User: A phenylalanine on one of the target's helices lies beside a pair of acidic residues, with a nanobody modelled against them. The target is a GCN5 family acetyltransferase from Sphingobacterium.

Target sequence: MLQYLTDDQIKAKLRLGKSEEQWLGYVQEDDYIILKWLRIDREEDKSFSVVYFESFDEGNEDFMDIYAFSLVDPDKPFGVIHIFPGIVDALEFANFTYKASSHRYISAGMIQEEYRDYMER

Starting nanobody: QVQLVESGGGLVQPGGSLRLSCAASGFTDGISAMAWFRQAPGKEREGVSWLSFSSGFTTYVDSVKDRFTISRHNANNTVYLQMNMLKPEDTAIYYCAAKVLDDDDDGDLFTNYWGQGTQVTVSS

Folding the sequences together gives this model.
């Protein structure tokens, strides 16, 4: 069961070094779909990264591992990365740049439940 | 009484420059970031630039990168948008926004406060 984090959980978990993700939707092209999602990580130096992904939708009933999907931009094999000294900056940047919602953050790893829900649309 | 007052808009020829300013007052709980947005006729409002008050980090939408610069005057919570090499496609109403952390139960991490906007027109 997919559980979205509360405002307090978002900040508290990031301070503890627990990564968080958000499904941002998809774009339908003529003959393929681009999935959009992001992750926020605490780095070993205590900074915070916002990583934005655009992946080809390569899943089916037998293969739903979104982490294994091919990224659209081969020059950015680890996504589009921005690093900030604080949690507030990371969250505000994600909201400004990618329209991330404060109500749709999930624990890292749970993004595949969002993909499952998308597949069942 | 929170208030955002924009100024500096106007009519300018292509290739010209304008400097927008936004003075924020009444924010006793602290602004975490300020940003500029713009809206051209018939288009959705889009983010132009963002500046963090805690770190000083900035970002820009790709279409204005290297032409626009956001900056801050520390004493008065005033931000500026220096707009150089203006193009007709920069024509829009430009809005200042202040972001405040919201610990209310209404569901957003941030509350956005908006100015009334200032018109920028780039035309021969």
């Amino acid at each position: 069961m997919l559980q979205y984090l509360t405002d307090d959980q978002i900040k508290a978990k990031l301070r503890l070094g627990k990564s968080e993700e958000q499904w941002l939707g998809y774009v339908q092209e003529d003959d393929y779909i681009i999935l959009k999602w992001l992750r926020i990580d605490r780095e070993e130096d205590k900074s915070f990264s916002v990583v934005y992904f655009e992946s080809f939708d390569e899943g089916n009933e037998d293969f739903m591992d979104i982490y294994a999907f091919s990224l659209v931009d081969p020059d950015k094999p680890f996504g589009v990365i921005h690093i900030f000294p604080g949690i507030v900056d990371a969250l505000e940047f994600a909201n400004f740049t990618y329209k991330a919602s404060s109500h749709r953050y999930i624990s890292a790893g749970m993004i595949q439940e969002e993909y499952r829900d998308y597949m069942e649309r | 009484q929170v208030q955002l007052v924009e100024s500096g808009g106007g009519l300018v020829q292509p290739g010209g420059s304008l400097r927008l300013s936004c003075a924020a007052s009444g924010f006793t709980d602290g602004i975490s970031a300020m940003a500029w947005f713009r809206q051209a006729p018939g288009k959705e409002r889009e983010g132009v630039s963002w500046l963090s008050f805690s770190s000083g980090f900035t970002t820009y939408v790709d279409s204005v990168k290297d032409r626009f610069t956001i900056s801050r005057h520390n004493a008065n919570n005033t931000v500026y948008l220096q707009m150089n090499m203006l193009k007709p496609e920069d024509t829009a109403i430009y809005y200042c926004a202040a972001k405040v952390l919201d610990d209310d139960d209404d569901g957003d991490l941030f509350t956005n406060y908006w100015g009334q906007g200032t018109q920028v027109t780039v035309s021969s």

How do the two meet?

Expert: All structures and binding effects here are computed, and none is measured. Numbering runs sequentially along each chain, without an antibody scheme.

The phenylalanine is target F96, which is covered by binder A35, F37, W50 and T59. Of the two acids, target D89 takes hydrogen bonds from binder S52, S54 and S55, and target E92 takes one from binder S32. The binder's CDR3 reaches toward target D7, L91, S102 and H103. Each mutant is compared with the working design, the best so far, which begins as this nanobody.

User: Is the binder's T59S mutant likely to gain or lose affinity?

Expert: It is likely to lose a great deal. T59, in CDR2, rests against target F93 and F96, whereas with serine the complex has no reliable predicted arrangement. Serine keeps the hydroxyl but lacks the methyl group, which suggests that this small nonpolar surface matters against the two rings.

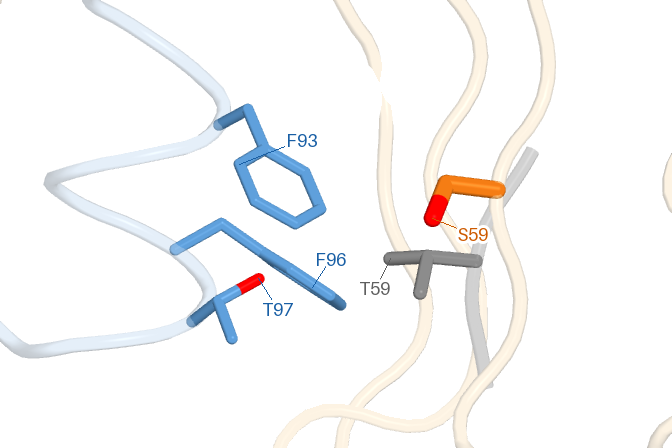
T59S beside target F93, F96 and T97, with the old side chain gray, the new one orange and target residues blue. Dashes in these pictures mark polar contacts in a single prediction; only those that persist from model to model count as bonds in the text.

User: Predict the outcome of D108S on complex formation.

Expert: Complex formation is predicted to be strongly disfavoured. D108, in CDR3, only grazes target D7, S102 and H103, and the serine mutant cannot be placed with confidence. Such light contacts do not explain so large a loss, though the aspartate may help shape the loop.

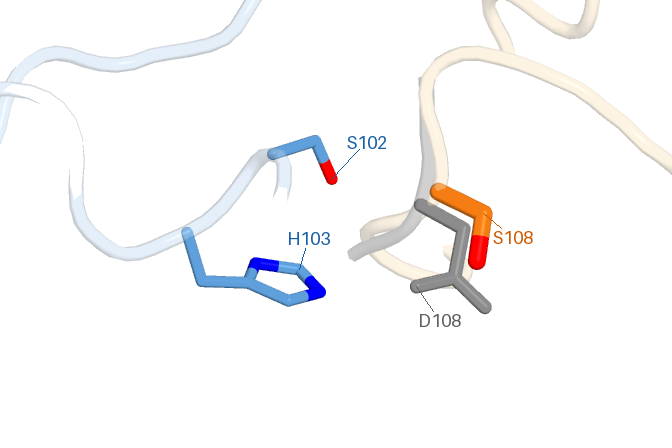
D108S with target S102 and H103.

User: Assume D102I is introduced. Is binding predicted to drop?

Expert: Yes, it is predicted to drop sharply. Binder D102, also in CDR3, makes only faint contact with target D7, and isoleucine leaves the binding mode uncertain. A greasy side chain may be poorly suited to a position with so little target surface to bury it.

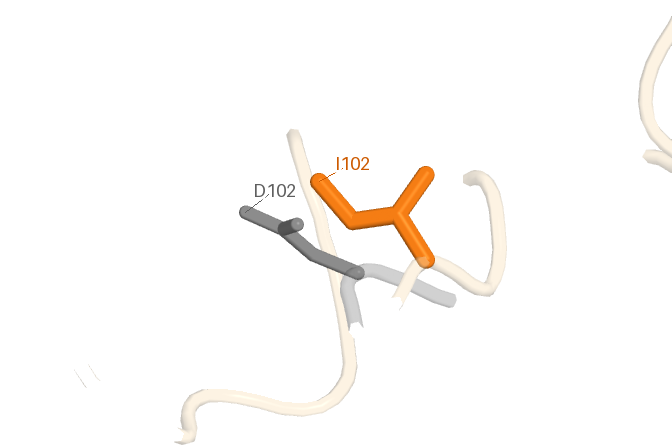
D102I laid onto the earlier design's pose, with no target residue close enough to draw.

User: Is the G107K mutant going to bind the target worse?

Expert: Yes, it is expected to bind worse. The backbone of G107 in CDR3 hydrogen-bonds to target H103, while the lysine mutant settles into no trustworthy pose. Glycine permits backbone angles that other residues resist, so a side chain here may disturb the turn presenting that bond.

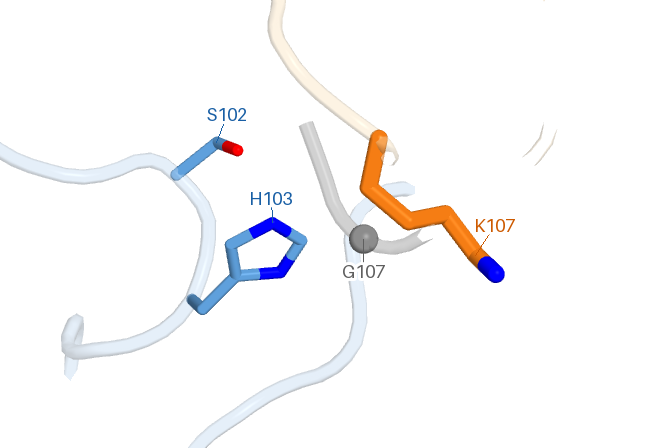
G107K with target S102 and H103.

User: What consequence does D102V have for binding?

Expert: Predicted binding becomes much weaker. The aspartate's slight brush with target D7 gives way, again, to an uncertain complex. Valine is smaller than isoleucine, but both are nonpolar and branch close to the backbone. The contacts say little, so a role for D102 in the loop's shape or solvation remains an inference.

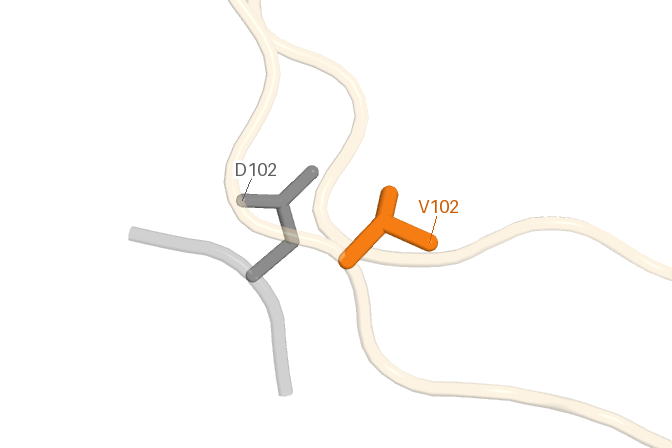
D102V, with no target residue near enough to be shown.

User: Classify the effect of G107I on affinity: enhancing, neutral or detrimental?

Expert: Detrimental, in the prediction. With isoleucine there is no dependable pose in which to find the glycine's backbone bond to target H103. A charged and a nonpolar replacement both fare worse, pointing to a need for flexibility or space. The starting nanobody is still the working design.

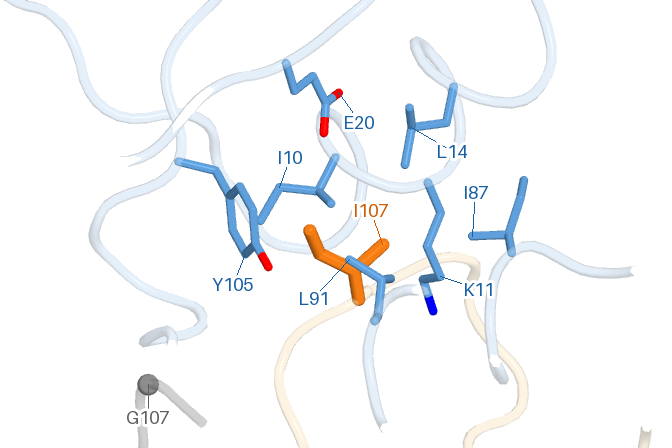
G107I laid onto the earlier design's pose, with target I10, K11, L14, E20, I87, L91 and Y105.

User: Is A33S likely to gain or lose affinity?

Expert: It is likely to gain substantially. A33, in CDR1, hardly reaches target E92, but serine forms a hydrogen bond to it. The added hydroxyl appears to give the carboxylate another partner while taking up very little room. A33S joins the working design.

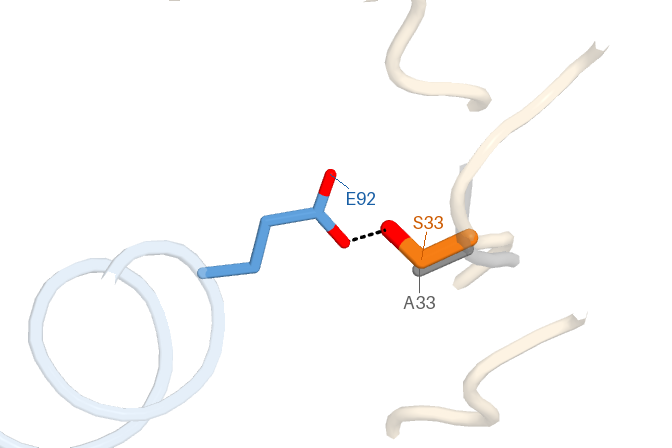
A33S with target E92.

User: What is predicted for complex formation with W50R?

Expert: It is predicted to be heavily disfavoured. W50, in CDR2, spreads across target F84, D89, E92, F93 and F96, and the arginine mutant has no convincing placement. Arginine might seem suited to the two acids, but it probably cannot replace a broad, rigid ring among three phenylalanines.

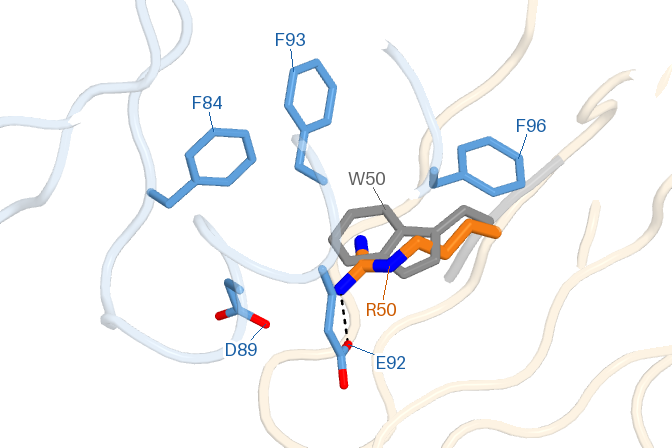
W50R amid target F84, D89, E92, F93 and F96.

User: Suppose S54R is introduced. Is binding predicted to drop?

Expert: No, it is predicted to rise. S54, in CDR2, makes a hydrogen bond to target D89. Arginine forms salt bridges with both D89 and E92 and lies against target V88, while binder L101 loses its own contact with V88. The long, positive side chain seems to suit this spot because it can span both acids and use its stem for packing. S54R is carried forward alongside A33S.

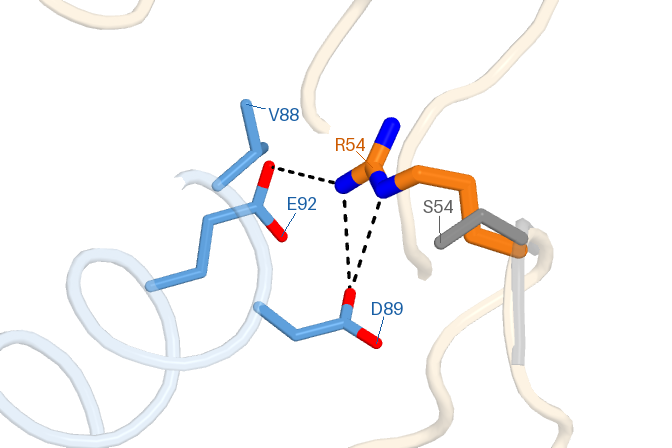
S54R with target V88, D89 and E92.

User: Is S52D going to bind worse?

Expert: Yes, far worse by prediction. S52, in CDR2, hydrogen-bonds to target D89, and with aspartate the docking becomes unreliable. The likely cause is that a hydrogen-bond donor is exchanged for a negative charge right beside another carboxylate.

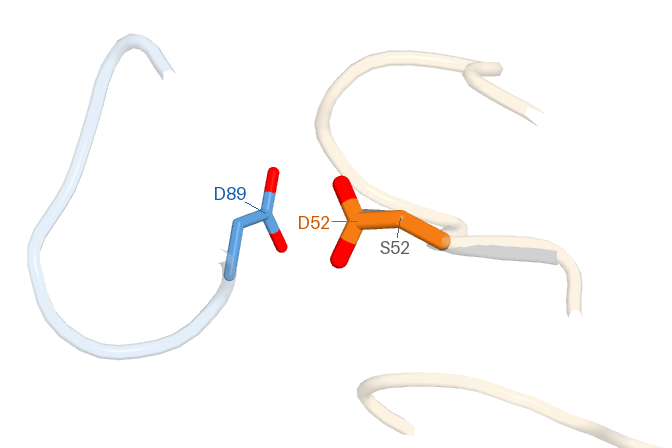
S52D laid onto the earlier design's pose, next to target D89.

User: What does K99L do to binding?

Expert: Computed binding becomes weaker. K99, in CDR3, lies against target E92 and hydrogen-bonds to target N95. Leucine still touches E92 and adds F96, but cannot make the bond.

Other contacts change too. Binder F37 gains packing on target T97, binder F57 on target I83, and binder E44 forms a salt bridge with target K36. Meanwhile, W50 stops packing on target E92 and T59 on target F96. The gains apparently do not make up for those losses and for removing a positive, hydrogen-bonding group near E92.

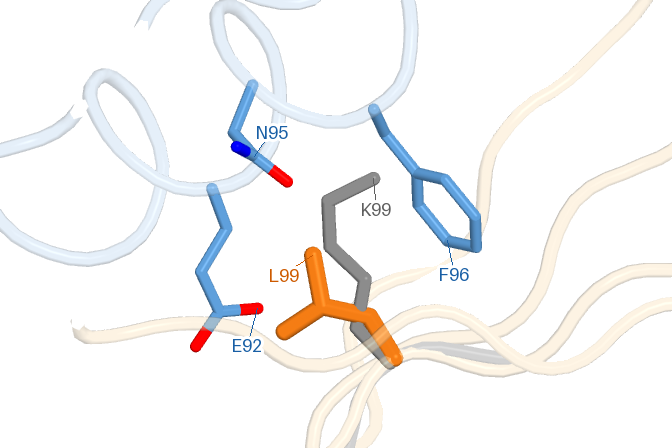
K99L with target E92, N95 and F96, the old binder laid onto the new pose.

User: Is W50A enhancing, neutral or detrimental?

Expert: It is predicted to be severely detrimental. In the working design, W50 packs against the same five target residues and now also hydrogen-bonds to E92. Alanine can supply little of this, and no credible pose emerges. With both a long and a tiny replacement faring badly, the indole itself seems to be what fits.

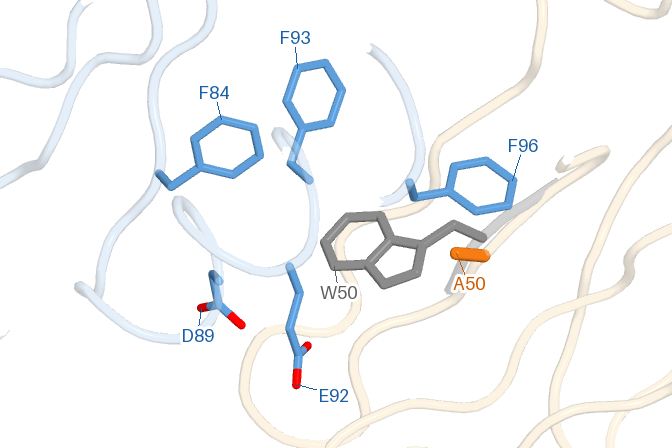
W50A amid target F84, D89, E92, F93 and F96.

User: Would F110L be likely to gain or lose affinity?

Expert: It is likely to lose affinity. F110, in CDR3, sits against target L91 and E92, whereas leucine keeps no consistent contact and the binder shifts. Binder D106 picks up target S102, and binder L109 gains target N95 but loses K11. Being hydrophobic is apparently not enough here, and the ring's reach or flat face may hold the loop against the helix.

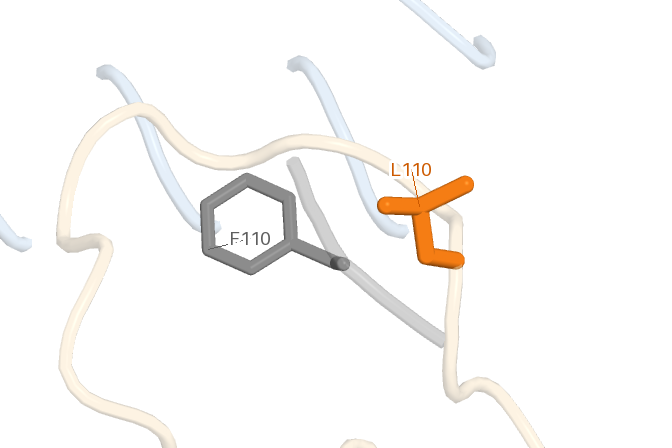
F110L, the old binder laid onto the new pose, with no target residue within drawing range.

User: Predict how S33A affects complex formation.

Expert: Complex formation is predicted to be strongly disfavoured. This reversal removes the hydroxyl that bonds to target E92, and the binder's position becomes doubtful even with R54 present. The serine is thus favoured both with and without that arginine, which supports the importance of its hydrogen bond.

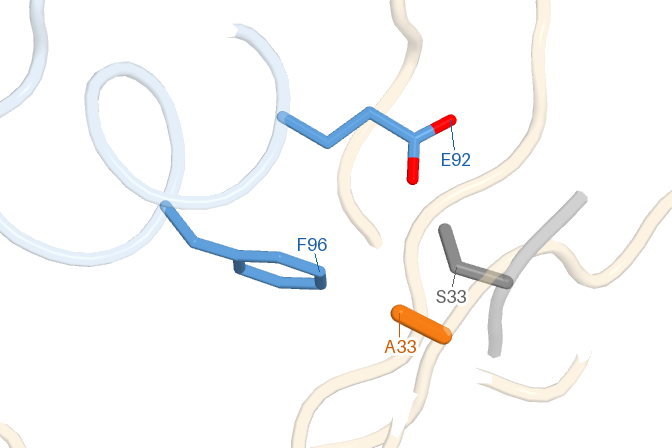
S33A with target E92 and F96.

User: If S55R is introduced, is binding predicted to drop?

Expert: Yes, a steep drop is predicted. S55, in CDR2, tucks against target P85 and hydrogen-bonds to D89, while arginine yields no well-defined complex. Although the neighbouring position takes arginine well, this one may be too tight for it. A nearby acid does not guarantee that a positive residue will fit.

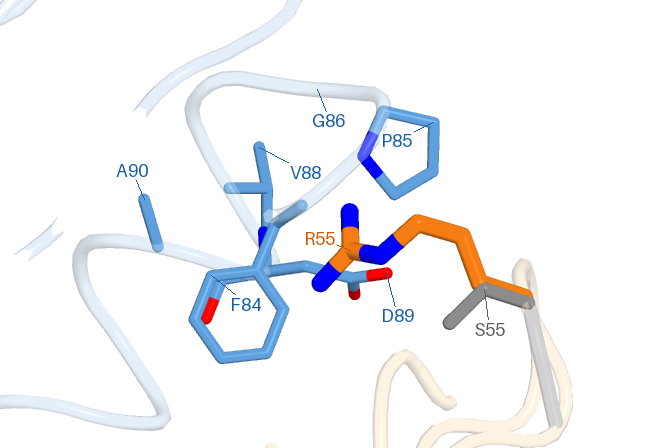
S55R laid onto the earlier design's pose, with target F84, P85, G86, V88, D89 and A90.

User: Is R54D going to bind the target worse?

Expert: Yes, it is expected to bind much worse. Arginine's packing on target V88 and its salt bridges with D89 and E92 are replaced by a negative charge close to D89. Binder L101 regains V88, and the backbones of binder G107 and D108 bond to target H103 and D7 respectively, but these seem too little to offset the lost bridges and the repulsion. The predicted order here follows charge: arginine, then serine, then aspartate.

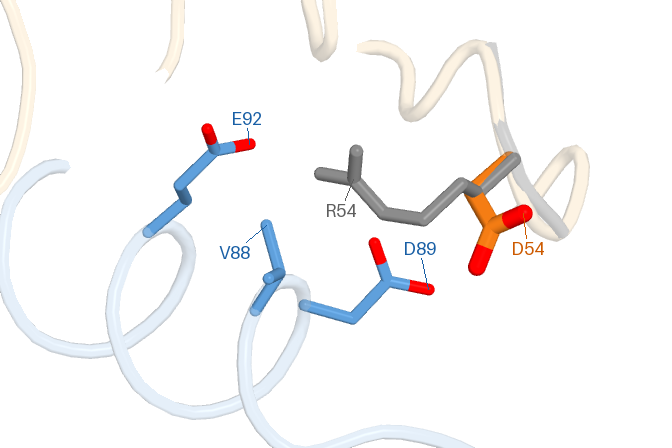
R54D with target V88, D89 and E92.

User: Which design comes out best overall?

Expert: The one carrying A33S and S54R. It is predicted to bind far better than the starting nanobody, and its modelled interface is confident.

Final nanobody: QVQLVESGGGLVQPGGSLRLSCAASGFTDGISSMAWFRQAPGKEREGVSWLSFRSGFTTYVDSVKDRFTISRHNANNTVYLQMNMLKPEDTAIYYCAAKVLDDDDDGDLFTNYWGQGTQVTVSS

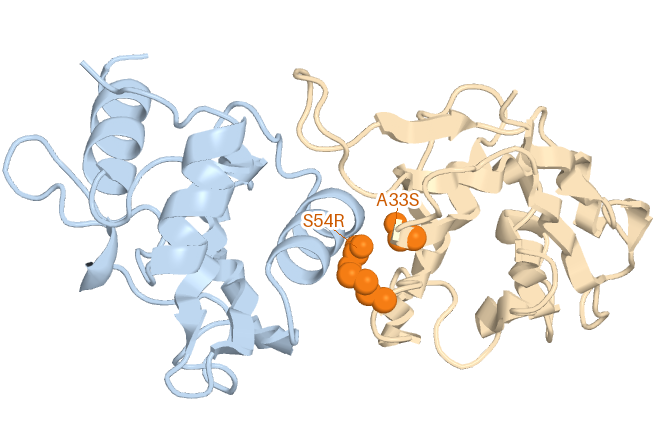
The whole final complex, with the target pale blue, the binder pale orange and side chains that differ from the start as orange spheres.

User: What does this target want from a binder?

Expert: The predictions favour hydrogen-bond donors and well-placed positive charge around target D89 and E92. Binder S32 and S33 bond to E92, S52 and S55 bond to D89, and R54 bridges both. K99 adds a long positive side chain that lies on E92 and bonds to target N95.

Target F84, F93 and F96 favour close nonpolar packing, led by binder W50 and the methyl-bearing T59. Binder A35, F37 and F57 also pack there, though they are untested. Against target L91 and E92, the aromatic F110 is preferred to leucine. In CDR3, the predictions also favour keeping G107, D102 and D108, the last of which bonds to target H103 in the final model.

They disfavour acids at binder positions 52 and 54, arginine at 50 or 55, branched nonpolar residues at 102 and bulky side chains at 107. They also disfavour trimming W50, T59 or F110, or removing the polar groups of S33 and K99.